# Editing a minibinder against GrdX

The target is the GrdX protein from a Clostridiales bacterium.

Target sequence: MRVLTNNPMVHEQLNSMTAITVDYRAVSLHELMILVRDFVHAGHRLLTHPLSGSVKPNETLYKSIGITDAPEGALCLESLNLIEHSISTVERFCRMDKDIKKEHELDLQLVDFTLIDSALSSLSAARPQLANSQPGPKDCL

Starting binder: GRFESIAEALQRFLSSREYGLSYLEFASALGALRREKEADPDAPVTEEELENENGRRYRMILRDDRIAIERLN

Here is the predicted structure of the unmutated complex.
Amino acid sequence: MRVLTNNPMVHEQLNSMTAITVDYRAVSLHELMILVRDFVHAGHRLLTHPLSGSVKPNETLYKSIGITDAPEGALCLESLNLIEHSISTVERFCRMDKDIKKEHELDLQLVDFTLIDSALSSLSAARPQLANSQPGPKDCL
Amino acid sequence: GRFESIAEALQRFLSSREYGLSYLEFASALGALRREKEADPDAPVTEEELENENGRRYRMILRDDRIAIERLN
């Protein structure tokens, strides 16, 4: 599994404890979503939701998204539809920026880390992939 | 409410919107609770009271890395 993230706390804390490739990019939320779409076009499948469903994009600076570590051959249309919708949502809602104090940045980093760490634990428990193929918590959604 | 893990509370908060708190308000309250615990590790619990922009008030309670959220009004 690869975690594409703009969260420096995820970069610092997840890289050594599991068989997970942490792909840290010092970019905006919007730029991160564009990078995720590039991976989907290259054949990677989404393993977590890019916006966590209910989080409005203007309420966070940081996100961590799980994708398959290697391309899976064909373009996953469900992953593409999900990331395209997420990009559209980000572009519509603008962002929480500029007035966020340093301590609030750390709080947002921690919440994002908590979400992705929980998702990784759930995926590890639910994925005996080599013996009984399962694509993840949900297929591409 | 009942005490649950921070991840579970966060998932419930994100799915329900029932609290009327923003994501930043929720994250800031969690951060404050954890900083209060770090400042006084012997305290059995730490508490934060929150009020959203509409006057709805909540109490968040941190105990042993678990959190409870209660509506006050």

Every structure and effect described here is a computed prediction, and none comes from a binding experiment.

## Helix 2 and its neighbors

Round 1 makes the binder edits Q11S, G31N and R35L. Q11 grazes target L115, G31 grazes target D107, and R35 forms a salt bridge with that aspartate. Predicted affinity decreases sharply, and the variant cannot be placed reliably. Leucine cannot pair with a carboxylate, which may contribute.

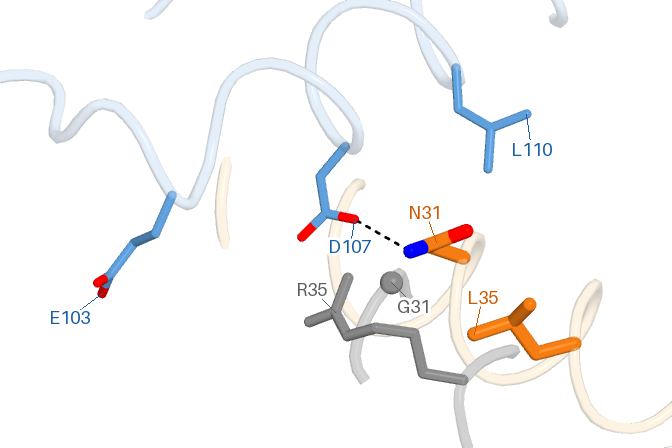
G31N and R35L near target E103, D107 and L110, with old side chains gray, new ones orange and target residues blue. Only one of the repeated predictions is pictured each time, with dashes for its possible hydrogen bonds; the text counts only contacts that most of the models share.

Round 2 tries Y23D, G31H and R34V. Y23 lies against target V55, E59, T60, L108 and V111 and makes a backbone hydrogen bond to E59, while R34 rests on target L110. The edits are predicted to impair binding severely, leaving no dependable pose. Aspartate probably suits this site poorly, offering little nonpolar surface and a negative charge beside target E59.

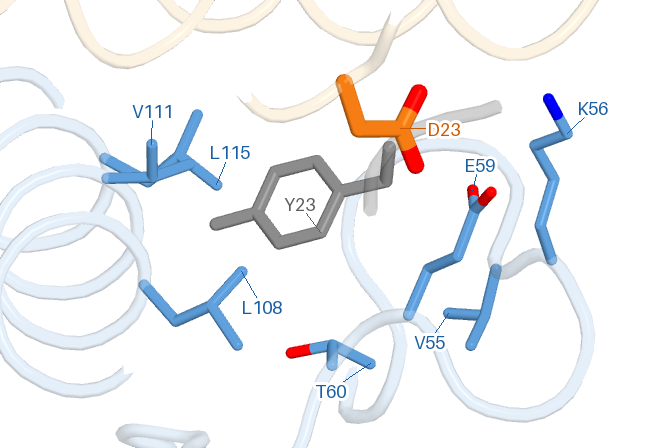
Y23D among target V55, E59, T60, L108 and V111.

Round 3 combines A27Y, L30W and R35H. A27 sits against target D107, R35 pairs with it, and L30 just reaches target V111. This variant is predicted to bind far more weakly, and its position is uncertain. Crowding by the large rings and loss of the salt bridge are both plausible causes.

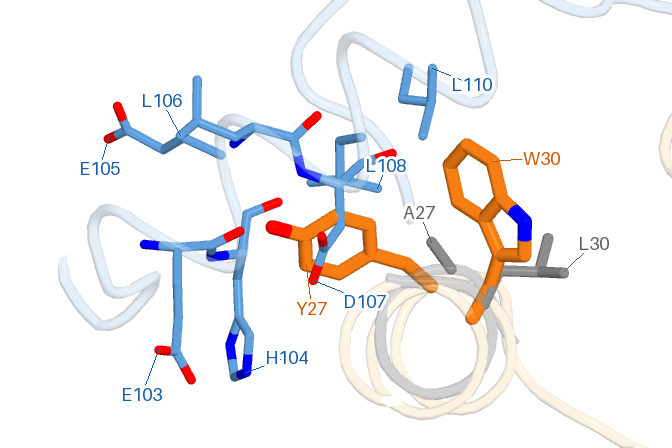
A27Y and L30W, laid onto the earlier design's pose, near target H104, D107, L108 and L110.

Round 4 brings A7T, Q11M and A27P. A7 brushes target T114 and S118, while Q11 and A27 face target L115 and D107, respectively. Predicted affinity decreases steeply, with no trustworthy complex. Proline lacks a backbone NH and likely distorts helix 2.

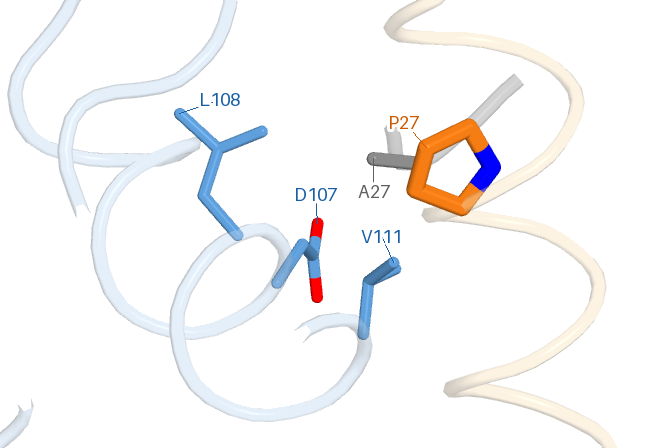
A27P beside target D107, L108 and V111.

Round 5 makes Q11E, R17E and S28R, at positions that only skim the target: Q11 at L115, R17 at S54, and S28 at H104 and D107. Predicted affinity is essentially unchanged, so the starting design remains the incumbent. R28 now leans on target H104, E11 grazes target Q134, and E17 loses touch. These peripheral positions seem to tolerate the new charges.

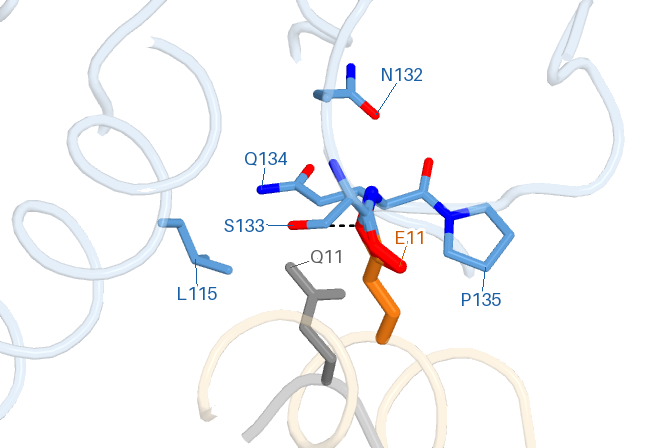
Q11E near target L115 and Q134.

Round 6 applies Y23T, R34K and R35S, replacing the ring beside target L108 and V111 and the arginines on target L110 and D107. A large decrease in affinity is predicted, and no pose is convincing. Threonine probably cannot cover the tyrosine's footprint, and serine cannot form a salt bridge.

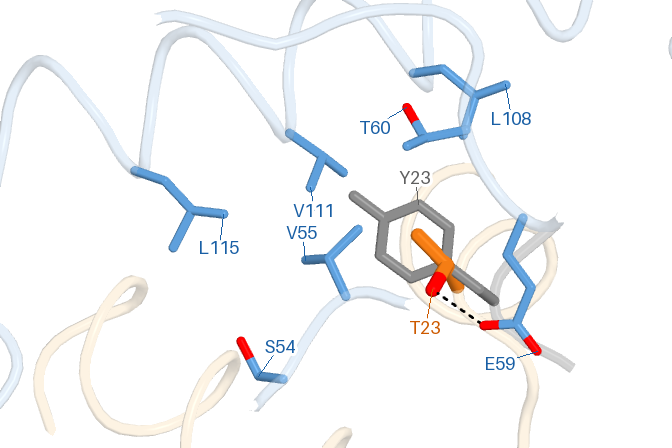
Y23T among target V55, E59, T60, L108 and V111.

## The nonpolar core and its rim

Round 7 tries L10N, L24F and R34V. L10 contacts target V111 and L115, L24 contacts target H104 and L108, and R34 lies on target L110. The variant is predicted to bind more weakly. V34 still reaches L110, but N10 loses V111, F24 loses L108, and binder L14 slips off target L115. Thinner coverage of this nonpolar patch is the likely cost.

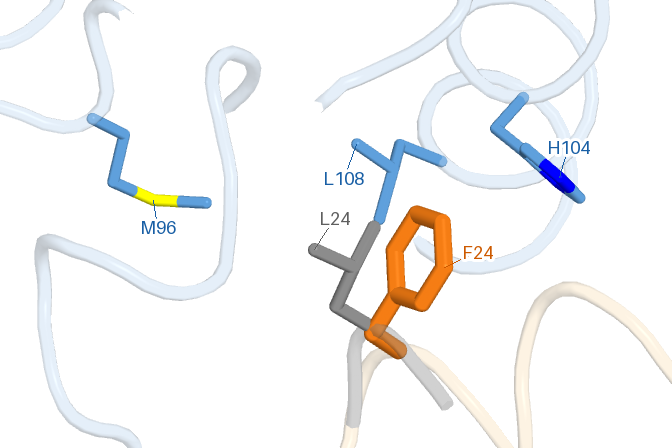
L24F beside target M96, H104 and L108.

Round 8 combines I6S, Y23F and R35K. I6 grazes target T114, Y23 spans target E59, L108 and V111, and R35 pairs with target D107. The edits are predicted to impair binding greatly, and no reliable placement emerges. Although the ring and the positive charge both survive, such conservative edits evidently carry no guarantee; the cause is unresolved.

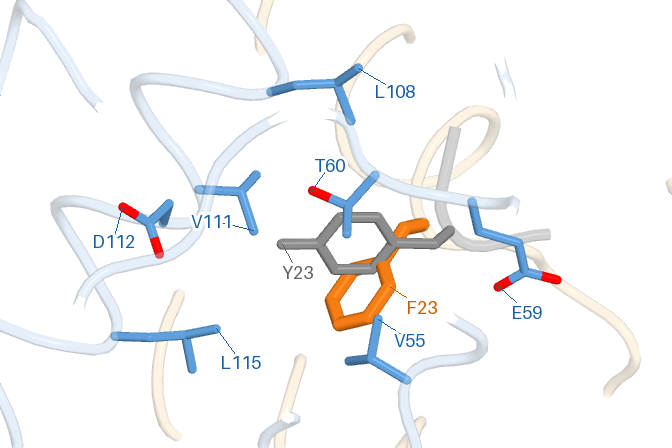
Y23F, laid onto the earlier design's pose, near target V55, E59, L108 and V111.

Round 9 makes L14Y, S15T and L24I. L14 touches target V55 and L115 and makes a backbone hydrogen bond to target S54; S15 has no lasting contact, and L24 covers target H104 and L108. Predicted affinity decreases greatly. The binder shifts, and Y14 hydrogen-bonds to target E59 but gives up L115 and the S54 bond. I24 loses target L108, and L10 loses target V111. The new hydrogen bond apparently cannot repay the lost packing.

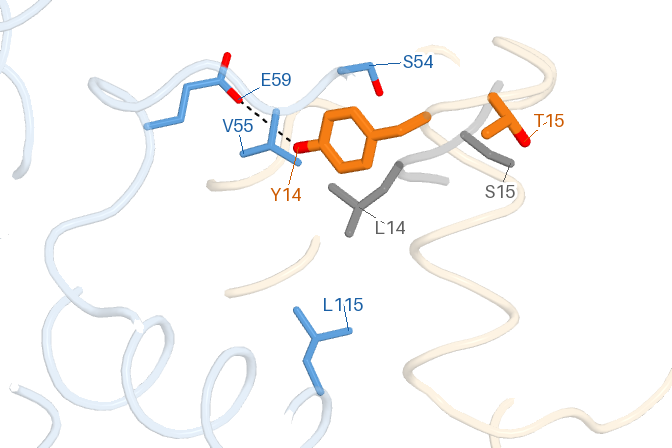
L14Y and S15T near target S54, V55, E59 and L115.

Round 10 brings R17Q, S28E and R35H. R17 skims target S54, S28 skims target H104 and D107, and R35 holds the salt bridge. This set is predicted to impair binding. E28 meets target H104 while L24 loses it, and neither Q17 nor H35 engages the target. Removing a positive partner from target D107 while adding an acid nearby is probably unfavorable. A pose survives, however, so losing R35 need not abolish it.

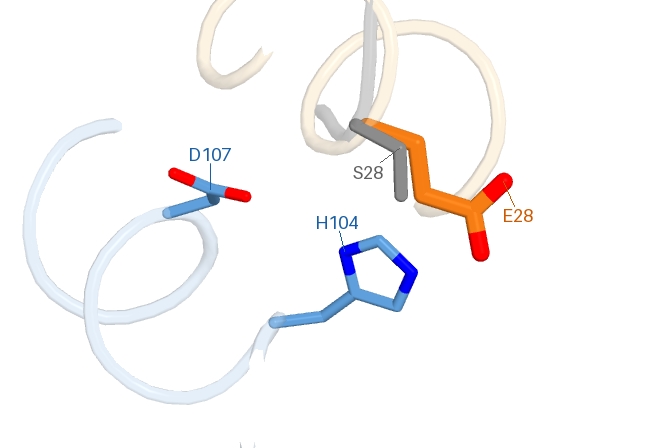
S28E beside target H104 and D107.

Round 11 tries L10F, S15Y and R17T. L10 sits on target V111 and L115, S15 is free, and R17 grazes target S54. Predicted affinity decreases. In a shifted pose, Y15 hydrogen-bonds to the backbone of target S52 and G53, but F10 loses V111, and binder L14 loses target L115 and its bond to S54. Again, gains at the rim seem not to offset losses in the core.

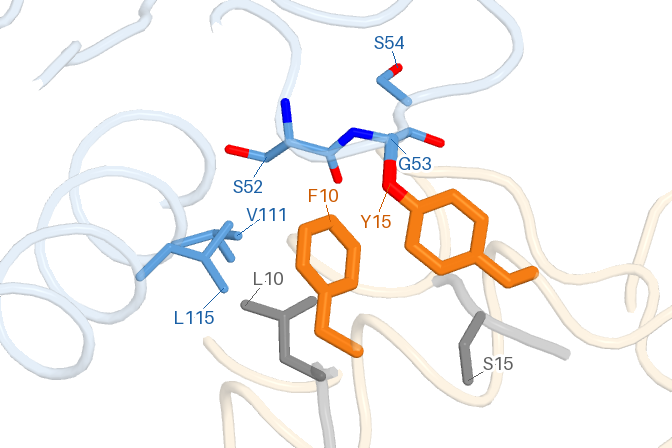
L10F and S15Y near target S52, G53, V111 and L115.

Round 12 combines Q11A, L14F and L24I. Q11 brushes target L115, L14 engages target S54, V55 and L115, and L24 covers target H104 and L108. The variant is predicted to bind more weakly. F14 retains only S54, I24 only H104, and L10 loses target V111. Neither isoleucine nor phenylalanine at 24 has held target L108, suggesting that leucine's shape matters.

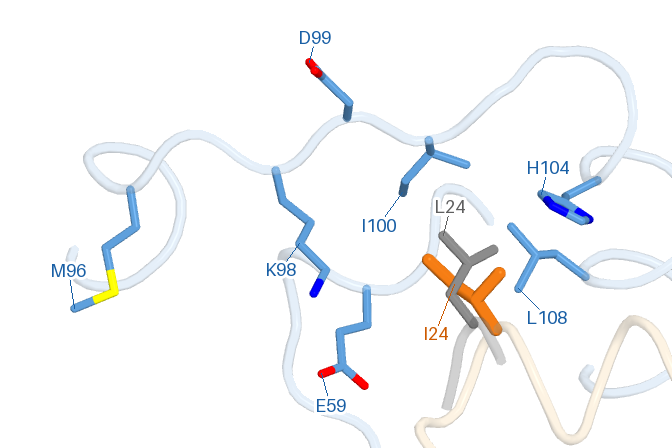
L24I near target M96, H104 and L108.

Round 13 applies Y23F, S28D and R35F, at the ring beside target E59 and L108 and at positions facing target D107. Predicted affinity decreases drastically, and the placement is unreliable. As in round 10, an acid arrives near D107 as the arginine leaves, so repulsion may contribute.

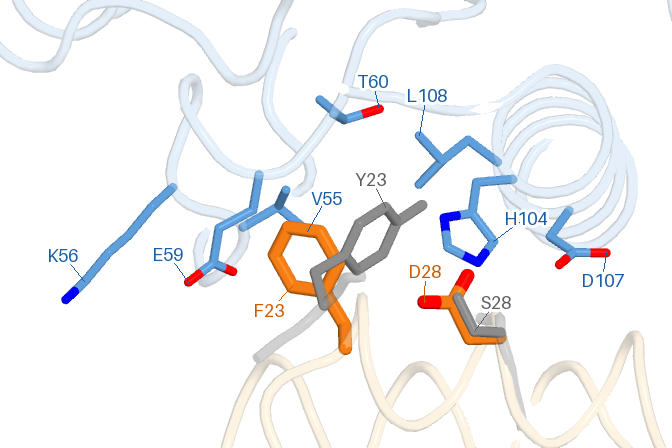
Y23F and S28D, laid onto the earlier design's pose, near target E59, H104, D107 and L108.

Round 14 makes A7S, R17M and L24P. A7 grazes target T114 and S118, R17 grazes target S54, and L24 rests on target H104 and L108. The edits are predicted to impair binding severely, with no credible pose. Proline likely forfeits the leucine's packing and may also disturb helix 2.

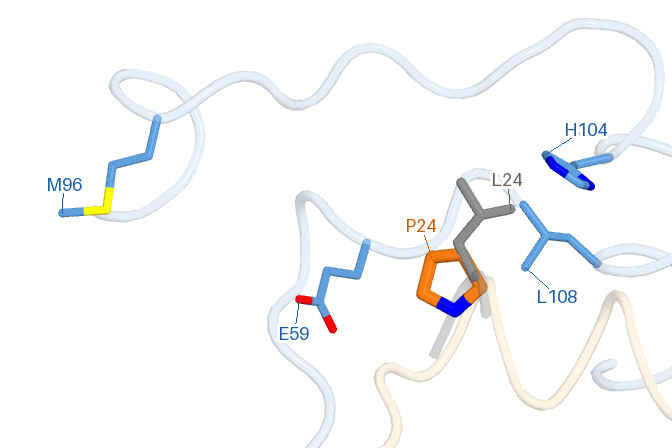
L24P near target E59, H104 and L108.

## Along the target helix from L110 to S122

Round 15 tries E4H, Q11E and L30F. E4 has no lasting contact, Q11 skims target L115, and L30 just reaches target V111. This variant is predicted to bind far more tightly and becomes the incumbent, carrying all three edits forward.

F30 covers target L110, V111 and T114. The binder shifts, bringing I6 onto target V111, T114 and L115, while L10 loses V111 and L14 loses L115 and its S54 bond. H4 remains free, and E11 only brushes target S54. The phenyl ring filling space that leucine left open is the likeliest explanation, though it is not tested alone. Tryptophan here, in round 3, came with other edits and may simply be too large.

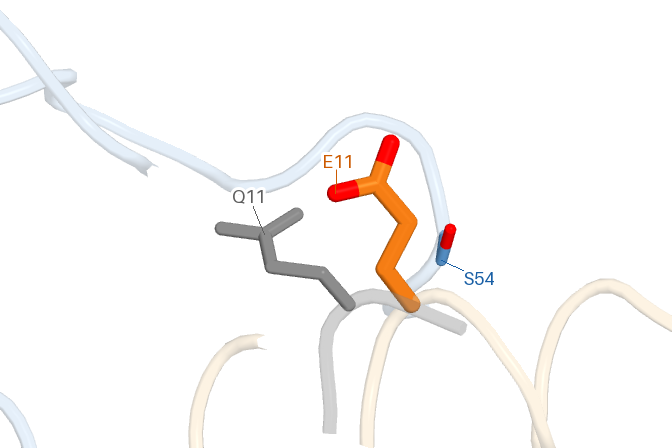
Q11E beside target S54, with the old binder laid onto the new pose.

Round 16 adds F3K, F26I and L33V, none of whose original side chains holds on to the target. Predicted affinity increases, and this variant takes over as incumbent with all three edits. K3 forms a salt bridge with target D117. The pose shifts again: I6 loses its packing, while H4 settles against target S118, with hydrogen bonds to its side chain and backbone. These polar contacts plausibly explain the gain, although I26 and V33, still clear of the target, could act through the binder's fold.

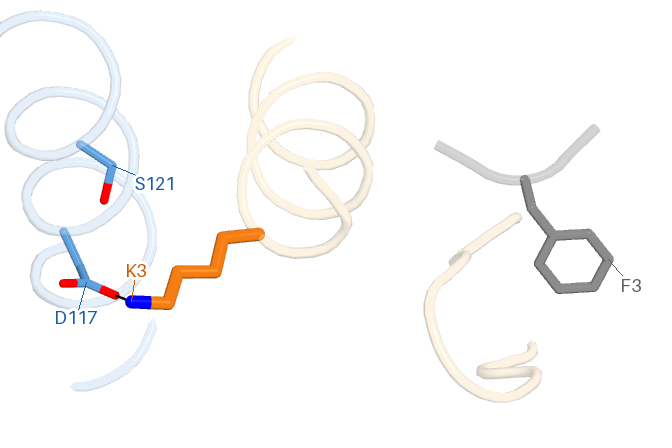
F3K near target D117 and S121, with the old binder laid onto the new pose.

Round 17 combines A7I, Y23G and G31L. A7 skims target T114, L115 and S118; Y23 lies on target E59, T60, L108 and V111; and G31 skims target D107 and L110. Predicted affinity decreases sharply, and the complex is no longer well defined. Glycine removes the ring and favors helix poorly, while the bulkier residues may crowd the interface.

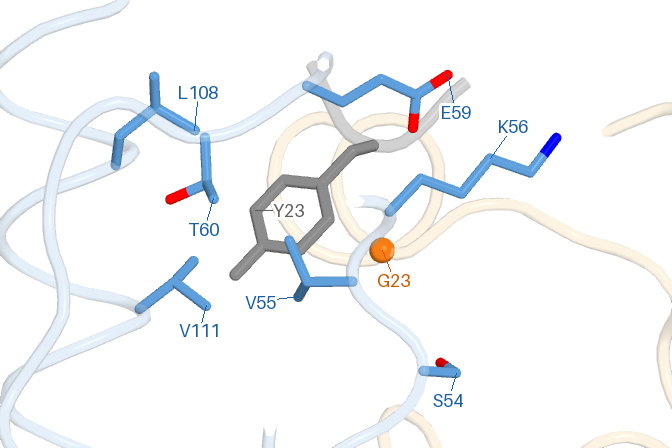
Y23G among target E59, T60, L108 and V111.

Round 18 makes L10V, L14M and G31S. L10 now covers target V111, T114 and L115, whereas L14 only grazes target G53, V55, V111 and L115, and G31 lies near target D107. The variant is predicted to bind much more weakly. S31 and S28 hydrogen-bond to target D107, and M14 meets target V55, but V10 loses T114, and H4 loses a hydrogen bond to target S118 and its contact with S122. Helix 1 may be less well seated, though these changes hardly explain so large a drop.

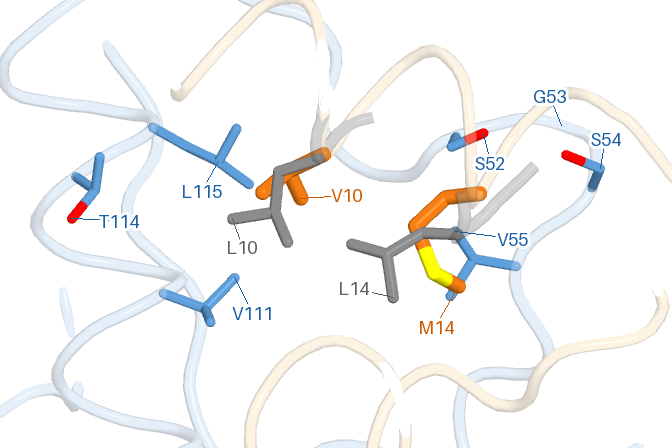
L10V and L14M near target V55, V111, T114 and L115.

Round 19 applies K3F, Y23F and F30L. K3 pairs with target D117, Y23 spans target E59, T60, L108 and V111, and F30 covers target L110 and T114. The edits are predicted to impair binding greatly. The binder shifts, F3 makes no lasting contact, L30 only brushes target V111, and H4 leaves target S118. F23 keeps the tyrosine's contacts, so the reversions at 3 and 30 are the likelier cause.

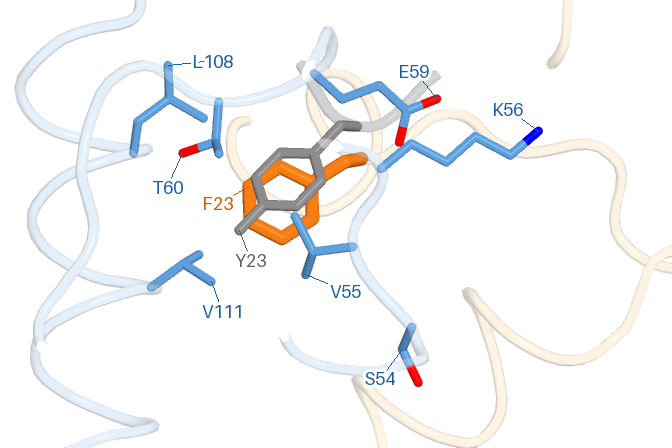
Y23F among target V55, E59, T60, L108 and V111.

## What GrdX wants from a binder

The best design is that of round 16, carrying F3K, E4H, Q11E, F26I, L30F and L33V. It has a confidently modelled interface and is predicted to bind far more tightly than the start.

Final binder: GRKHSIAEALERFLSSREYGLSYLEIASAFGAVRREKEADPDAPVTEEELENENGRRYRMILRDDRIAIERLN

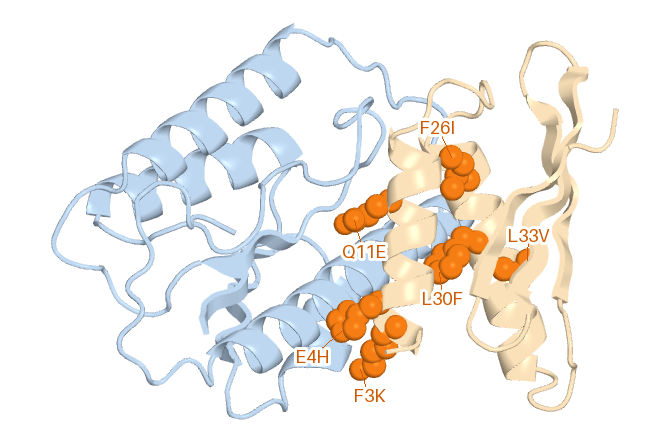
The final complex, with the target pale blue, the binder pale orange and side chains that differ from the start as orange spheres.

Since edits always come in groups, individual preferences are inferences. The predictions favor a nonpolar core: binder L10 on target V111, T114 and L115; L24 on target H104 and L108; and F30 on target L110 and T114. Position 23 appears to need an aromatic ring against target E59, T60, L108 and V111. Tyrosine is the safer choice, although phenylalanine can make the same contacts.

Around that core, the predictions favor positive partners for the target's aspartates, with K3 at D117 and R35 at D107, and a hydrogen-bonding H4 at target S118. Binder R34 lies along target L110, E11 meets target G53, and L21 makes a backbone hydrogen bond to target K56. Small residues at 27 and 31 seem to suit the close approach to target D107.

The predictions argue against proline in helix 2, small residues at 23, aromatic replacements for leucines 10, 14 and 24, and trading R35 for anything tried here. Above all, they disfavor gaining a hydrogen bond at the rim at the expense of packing in the core.